# Reviewing an antibody Fv against a STAS/SEC14 domain protein

The target was a STAS/SEC14 domain-containing protein from Flavobacteriaceae, possibly a single domain of it.

Target sequence: MFQSLKNSPFYKEAFNQLSYSFGTFYLFPGFVVAEINEGVVFSWEDHGKTVTEDIGNLYDENGEGLIYITNRVHNYSVNPIGWLQFYKSKYKLKAYVIVTYSKKGYSNTLLEKLFMSANIYRFTALEKAIEWAKKECLVSTSN

Starting Fv: VH: QVQLVQSGAEVKKPGSSVKVSCKASGGKLSLRSISWVRQAPGQGLEWMGGINPKRDKTNYAQKFQGRVTITADESTSTAYMELSSLRSEDTAVYYCARIDSHQFVLEFWGQGTLVTVSS VL: DIQMTQSPSSLSASVGDRVTITCRASQSINRMLNWYQQKPGKAPKLLIYAAHYLASGVPSRFSGSGSGTDFTLTISSLQPEDFATYYCQQFLNKPYTFGQGTKVEIK

Predicted complex (target, then binder):
């Protein structure tokens, strides 16, 4: 049984990986899986701006068709105002997918939901979230 | 399905400029990342530059820096590529291509625009 | 700039043959590589994206493999409609450079 992406059968399917001191982002066609380290206070200024720019450059788009999966294998917190800065900077997401393994992990996401404009989905298994994301990516292109 | 339709073939004199248009149609989407790629007769594909209006970014290959201008008009879903100071070696088919974020690398190509530079 | 080198530049093959085309990048591009097919007078058509994903509508006889600097496009059983020129392209860094092409001709 796996919770981290590196220990999953999906690891080989990523076409790129961004590794930072605060977390790792695995890039797939149409979706990203993020795993932030334990105890991080994730903010736009310190983390989000750089990650967003790097991901945007690699996908060469603003995220409108991109599914973001936050795989909460570790407990961390998000400064929720960061989502306002994300949208103010003209970025978007197709969907915000939360994978949690505990009640505490889930409650750490509640304030983000107040600022998130994308549809929000919750899973308790990484496999299920990835399978869902793959199906969503097979839907017709944005006509 | 998104389609890219380019302006028609052009014949130009050396030293002049050409402006090729690329209109996206077939959906709600404005232009996203649009690349311009050329192909001289009997030769391979050469990336010239691109524009991503949503990211407010334009990039050019060094070979064309200073001669190429790529712009977009989101209200008409049209991208433009202007190449100045034309030479005979600029004779090529010019393609526009778009990256579709739904499938990340699902690309749409225009039909190509032949530009012939001759005296 | 990242340079992309294809091998061979051309090849002759018969219907039913297994065809292998290679592409080498001048630096690691992870799996950020596309393969295109182009027939005379037509725009390129995407075959493989991200090194090994098959584009929509592309027959399963096409496959891609590789990561880092060395990549392979394979046609398991060449068909008459597969005689074309094939290009690789990296999309890690702009300019998004192409390989020089591999022309597949009927023998």
């Amino acid at each position: 049984m796996f919770q981290s992406l590196k220990n999953s059968p999906f690891y080989k399917e990523a076409f790129n990986q961004l590794s930072y001191s605060f977390g790792t982002f695995y890039l797939f066609p149409g979706f990203v899986v993020a795993e932030i380290n334990e105890g991080v206070v994730f903010s736009w200024e310190d983390h989000g701006k750089t990650v967003t720019e790097d991901i945007g450059n690699l996908y060469d788009e603003n995220g409108e068709g991109l599914i973001y999966i936050t795989n909460r294998v570790h407990n961390y917190s998000v400064n929720p105002i960061g989502w306002l800065q994300f949208y103010k900077s003209k970025y978007k997401l197709k969907a915000y997918v939360i994978v949690t393994y505990s009640k505490k992990g889930y409650s750490n996401t509640l304030l983000e939901k107040l600022f998130m404009s994308a549809n929000i989905y919750r899973f308790t298994a990484l496999e299920k979230a990835i399978e869902w994301a793959k199906k969503e990516c097979l839907v017709s292109t944005s006509n | 399905q998104v389609q890219l339709v380019q302006s028609g073939a052009e014949v130009k004199k050396p030293g002049s400029s050409v402006k090729v248009s690329c209109k996206a149609s077939g959906g709600k989407l404005s232009l996203r990342s649009i690349s311009w790629v050329r192909q001289a007769p009997g030769q391979g594909l050469e990336w010239m530059g691109g524009i991503n209006p949503k990211r407010d970014k334009t990039n050019y290959a060094q070979k064309f820096q200073g001669r190429v201008t790529i712009t977009a008009d989101e209200s008409t879903s049209t991208a433009y590529m202007e190449l100045s100071s034309l030479r005979s070696e600029d004779t090529a088919v010019y393609y526009c291509a778009r990256i579709d974020s739904h499938q990340f690398v699902l690309e749409f190509w225009g039909q190509g625009t032949l530009v012939t530079v001759s005296s | 700039d990242i340079q992309m080198t294809q091998s061979p530049s051309s090849l002759s093959a018969s219907v039913g043959d297994r065809v292998t085309i290679t592409c080498r990048a001048s630096q690691s591009i992870n799996r950020m590589l596309n393969w295109y097919q182009q027939k005379p007078g037509k725009a390129p058509k995407l075959l493989i994206y991200a090194a090994h994903y098959l584009a929509s509508g592309v027959p399963s006889r096409f496959s891609g493999s590789g990561s880092g600097t060395d990549f392979t496009l394979t046609i398991s059983s060449l068909q008459p409609e597969d005689f074309a020129t094939y290009y690789c392209q990296q999309f890690l860094n702009k300019p998004y450079t192409f390989g020089q092409g591999t022309k597949v001709e009927i023998k």

The site joined an acidic loop (D60, E61, E64) to a more hydrophobic surface (F15, P29, L58, Y59). Numbering runs sequentially along each chain; binder residues carry VH or VL, and unlabelled residues belong to the target. All structures and binding outcomes here were computed, and none was measured.

Initially, VH CDR-H1 and CDR-H2 faced the acidic loop, while VH F104 and several VL residues covered F15 and P29. Each candidate was built on, and compared with, the best design so far, called the incumbent.

## VH S33T, VH I99F, VL R31T and VL Y49I

These swaps together gave a large predicted loss. VH T33 lacked the serine's hydrogen bond to D60, and VH F99 found no lasting contact. VL T31 gave up the arginine's contacts with K12, A14 and F15, while VL I49 left P29. The Fv also shifted, so no single swap could be blamed.

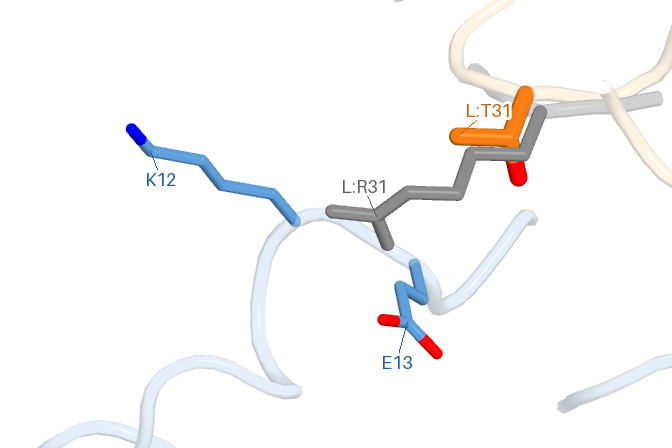
VL R31T near target K12 and E13, with the old binder overlaid on the new pose (old side chain gray, new orange, target blue). Each close-up shows one of several predicted models, with close polar atoms joined by dashes; the text follows the consensus of the predictions, so the two can differ.

## VH L29I, VL Y49M and VL A50P

This candidate was predicted to weaken binding. VL M49 lost the tyrosine's packing against P29, though VL P50 stayed on F15 and VH I29 reached N143 in an altered pose. Aromatic rings stack well on proline, which may explain why neither isoleucine nor methionine kept that contact.

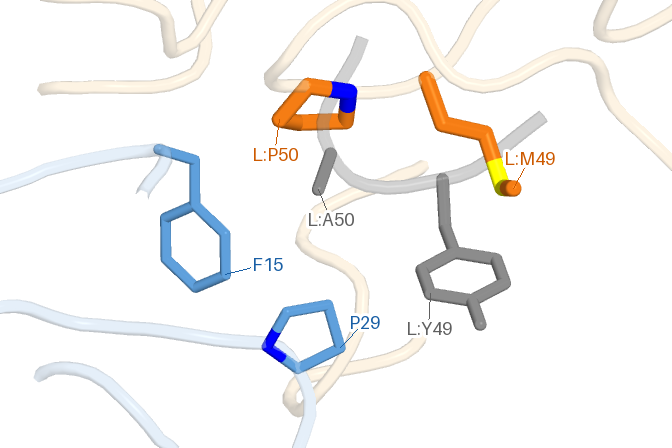
VL A50P and VL Y49M beside target F15 and P29.

## VH S101N, VH F104M and VL N30Q

The combination was predicted to be harmless but no improvement, so the starting design remained the incumbent. VH M104 kept F15 and P29 but lost Y59. VL Q30 retained N16 and added a hydrogen bond to the Q17 backbone, while VH N101 bonded to the backbone of S140 and T141. These additions may have been offset as the Fv moved and VH K54 lost its salt bridge to E64.

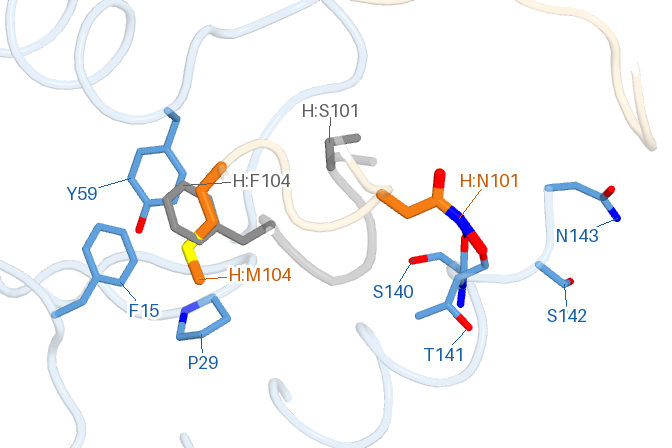
VH F104M and VH S101N near target F15, P29, Y59, S140 and T141, with the old binder overlaid on the new pose.

## VH K54S, VH I99K and VH H102G

Predicted affinity increased, and all three swaps were carried forward. In CDR-H3, VH I99 had only grazed D60; the lysine lay against it, formed a salt bridge with E61 and hydrogen-bonded to the Y59 backbone. VH G102 replaced a loosely engaged histidine and used its own backbone to bond with E61 and the G30 backbone.

VH S54 gave up the E64 salt bridge but made a backbone hydrogen bond to N62. A positive charge beside the acidic loop and a glycine allowing close approach were plausible contributors, though neither was tested alone.

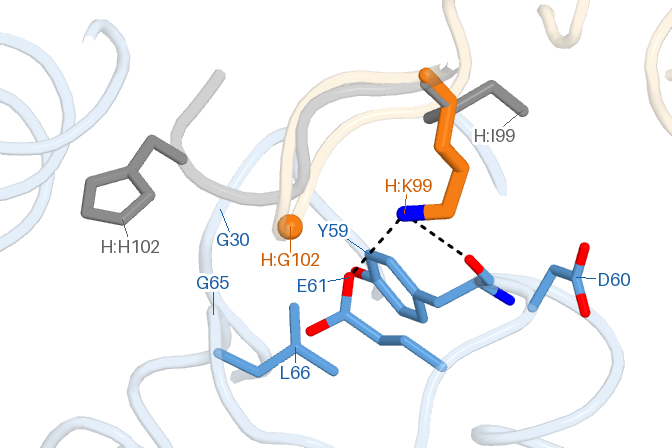
VH H102G and VH I99K near target G30, Y59, D60 and E61, with the old binder overlaid on the new pose.

## VH S54D, VH D100I and VH F104R

Predicted binding was essentially unchanged, and the incumbent stayed. VH D54 kept the bond to N62 but placed a negative charge near E64, and VH I100 only brushed E61. VH R104 exchanged hydrophobic packing for contact with D60 and hydrogen bonds to the N57 and L58 backbone. VL F91 took up contact with F15, suggesting that the ring of VH F104 was replaceable.

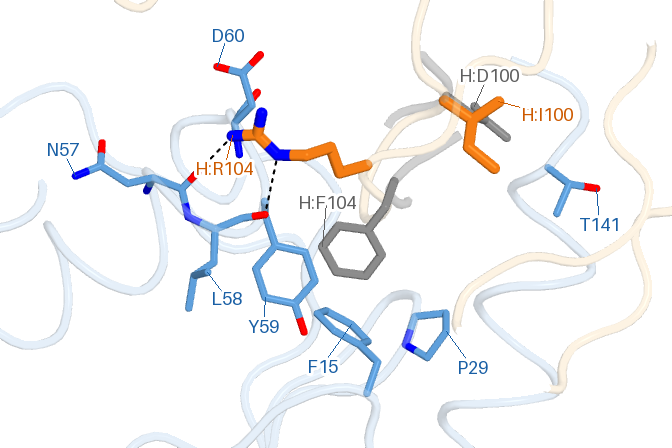
VH F104R and VH D100I with target F15, N57, L58, Y59 and D60.

## VH K57T, VL R31K and VL H52I

This set was expected to enhance affinity and became the incumbent. VH T57 dropped a hydrogen bond to N57. VL K31 kept the packing and backbone pairing with F15 but lost the arginine's bonds to K12 and A14. VL I52, like the histidine, only skimmed K12 and E13, while VH F104 traded L58 for P29. The contacts did not explain the predicted gain.

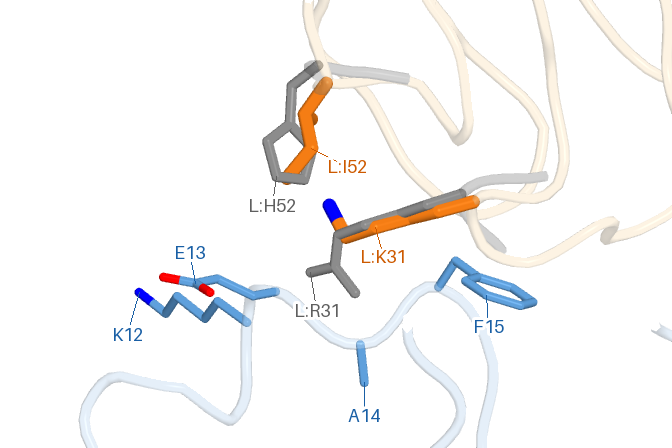
VL R31K and VL H52I beside target K12, E13, A14 and F15.

## VH R55T, VH S101H, VL M32G and VL K94Y

Predicted affinity decreased sharply with these swaps. VH R55 had spanned G56, N57, D60, E61 and N62, with a salt bridge to D60; threonine reached only N62. VL Y94 replaced another D60 salt bridge with a hydrogen bond, and VL G32 lost the methionine's packing on F15, N16 and L58. VH H101 did bond to E61. Removing two positive charges from the acidic loop was a likely cost, although the swaps were not separated.

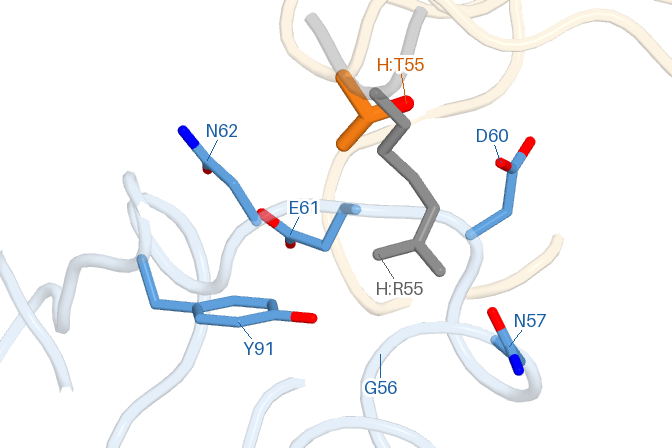
VH R55T with target G56, N57, D60, E61 and N62.

## VH G26H, VH S33Q and VL Y53D

The trio was predicted to be harmful. VH H26 stayed clear of the target, as the glycine had. VH Q33 bonded to the backbone of D60 instead of its side chain, and VL D53 lost both the tyrosine's bond to the E13 backbone and its packing on P29. A short, charged aspartate was probably a poor substitute for that ring. The Fv also moved, loosening the contacts of VH K99.

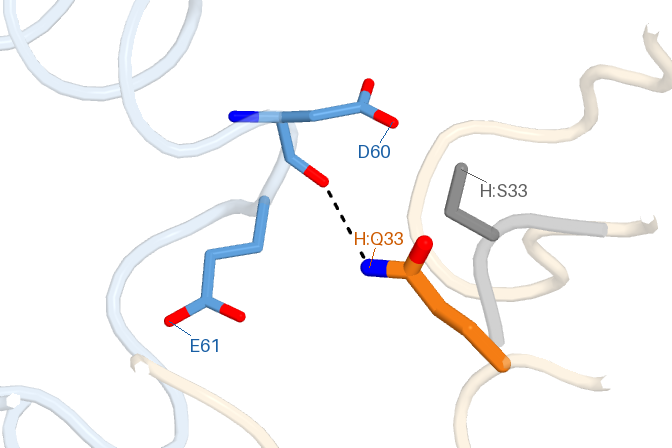
VH S33Q beside target D60 and E61.

## VH K28S, VH N52S, VL M32G and VL L92R

This candidate was expected to reduce affinity greatly. VH N52 had bonded to both the backbone and side chain of D60, whereas the shorter serine kept only the backbone bond. VH R55 also lost its D60 salt bridge, and VL G32 again shed the methionine's packing. VH S28 and VL R92 made little or no contact, much like their predecessors. A poorer fit around D60 may have contributed.

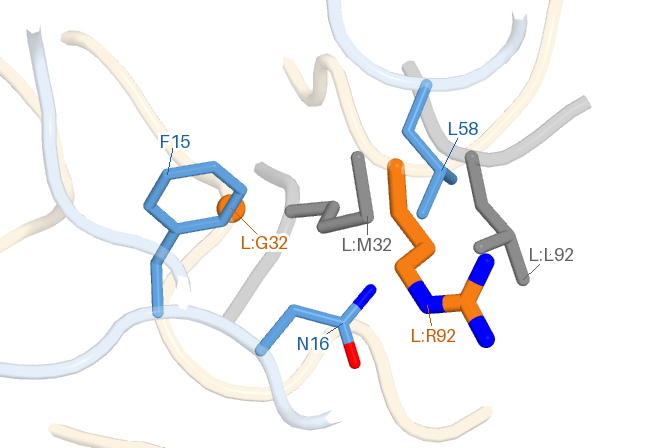
VL M32G and VL L92R near target F15, N16 and L58.

## VH S101K, VH Q103I, VH F104N and VL M32G

These swaps were predicted to strengthen binding, and all four were kept. VH K101 traded a hydrogen bond to the G65 backbone for packing along E64 and G65, bringing positive charge near the acidic loop. VH I103 settled against P29, which the glutamine had scarcely reached. VH N104 left F15 and P29 but stayed on Y59 and bonded to the L58 backbone.

VL G32 lost the methionine's packing, while VL F91 and VL L92 closed onto F15. This glycine was therefore tolerable here, pointing toward its companion swaps in the earlier predicted losses. The salt bridge from VL K94 to D60 also disappeared, so it seemed dispensable.

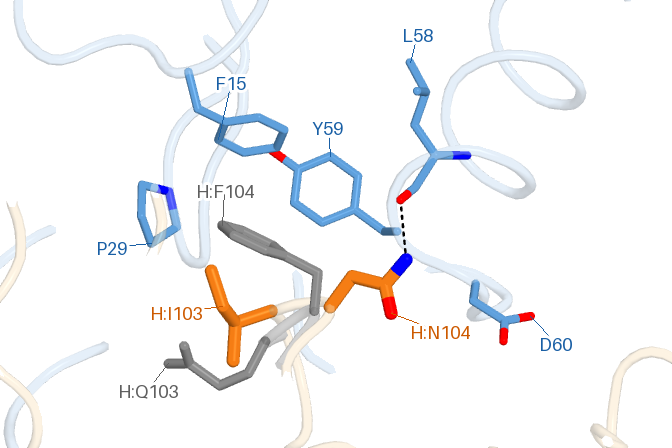
VH F104N and VH Q103I with target F15, P29, L58 and Y59.

## VH I103L, VL F91L and VL Y96N

The result was a predicted loss. VH L103 still rested on P29, but in CDR-L3, VL L91 no longer covered F15 and VL N96 lost the tyrosine's faint contacts with N57 and D60. Losing the aromatic partner of F15 was the likeliest cause, and the return of the VL K94 salt bridge did not compensate.

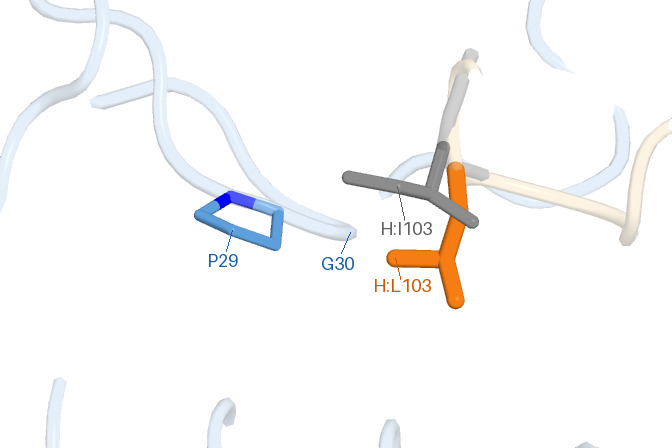
VH I103L beside target P29 and G30.

## VL K31S, VL G32V and VL L92T

Together these were predicted to weaken binding. VL S31 preserved the lysine's contacts with F15, and VL V32 added packing on F15 and N16. However, VL T92 lost the leucine's packing on F15 and L58, VL F91 came off F15, and VL I52 came off E13. The added valine apparently could not replace the hydrophobic cover from CDR-L3.

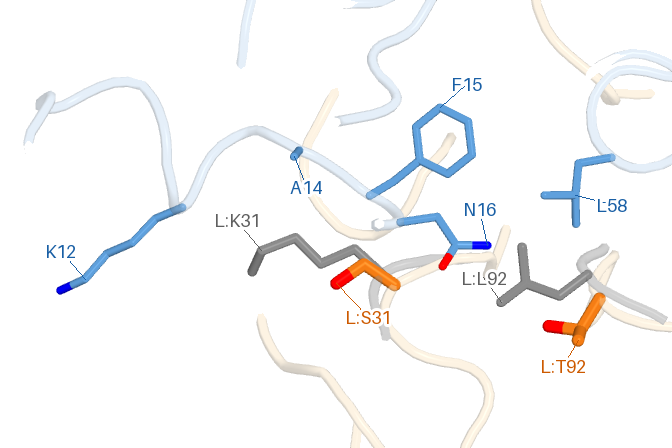
VL K31S and VL L92T near target K12, F15, N16 and L58.

## VH L31H, VL N30W and VL K31W

The combination was predicted to be very harmful. Both tryptophans lay against A14 and F15, but the hydrogen bond from VL N30 to N16 and the backbone pairing of VL K31 with F15 were gone. VH H31 made only glancing contact where the leucine had made none. The result suggested that bulk was no substitute for hydrogen bonds along this strand.

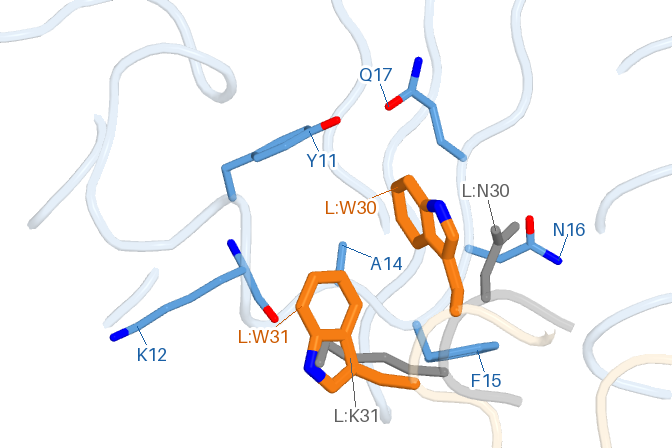
VL K31W and VL N30W with target A14, F15, N16 and Q17.

## VH S33D, VL N30I and VL Y53D

A large predicted loss followed from these swaps. VH D33 lost the serine's bond to D60, plausibly through repulsion between like charges. VL I30 lay against F15 and N16 but lacked the asparagine's hydrogen bond, and VL D53 again gave up the tyrosine's hold on E13 and P29. With the pose also displaced, the individual costs remained uncertain.

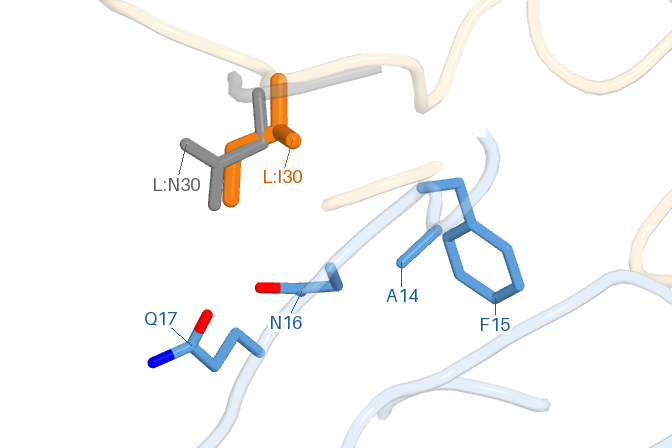
VL N30I beside target A14, F15, N16 and Q17.

## The final design and what the target wants

The best design carried VH K54S, VH K57T, VH I99K, VH S101K, VH H102G, VH Q103I, VH F104N, VL R31K, VL M32G and VL H52I. It showed a large predicted gain over the start, with a confidently modelled interface.

Final Fv: VH: QVQLVQSGAEVKKPGSSVKVSCKASGGKLSLRSISWVRQAPGQGLEWMGGINPSRDTTNYAQKFQGRVTITADESTSTAYMELSSLRSEDTAVYYCARKDKGINVLEFWGQGTLVTVSS VL: DIQMTQSPSSLSASVGDRVTITCRASQSINKGLNWYQQKPGKAPKLLIYAAIYLASGVPSRFSGSGSGTDFTLTISSLQPEDFATYYCQQFLNKPYTFGQGTKVEIK

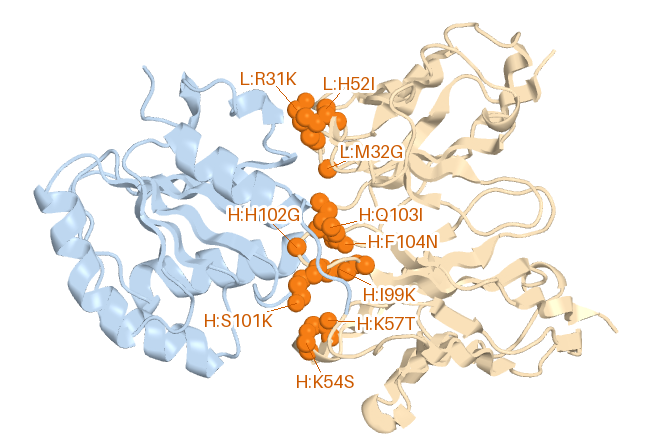
The final complex, with the target pale blue, the binder pale orange and side chains that differ from the start as orange spheres.

At the acidic loop, the predictions favored long, positive side chains at VH R55 and VH K99, with neutral hydrogen-bonding partners for D60 at VH S33 and VH N52. In CDR-H3 they favored a close-fitting VH G102, flanked by VH K101 and a hydrophobic VH I103, while VH position 104 accepted varied chemistry.

On the hydrophobic side, they favored aromatic VL Y49 and VL Y53 against P29, and nonpolar VL F91 and VL L92 around F15. Alongside these, the best design kept VL N30 bonded to N16 and the backbone of VL K31 paired with F15.

Because swaps always came in groups, these preferences remained inferences. The predictions argued against shortening VH R55 or VH N52, replacing VH S33, stripping the rings from around P29 and F15, and trading the CDR-L1 hydrogen bonds for hydrophobic bulk.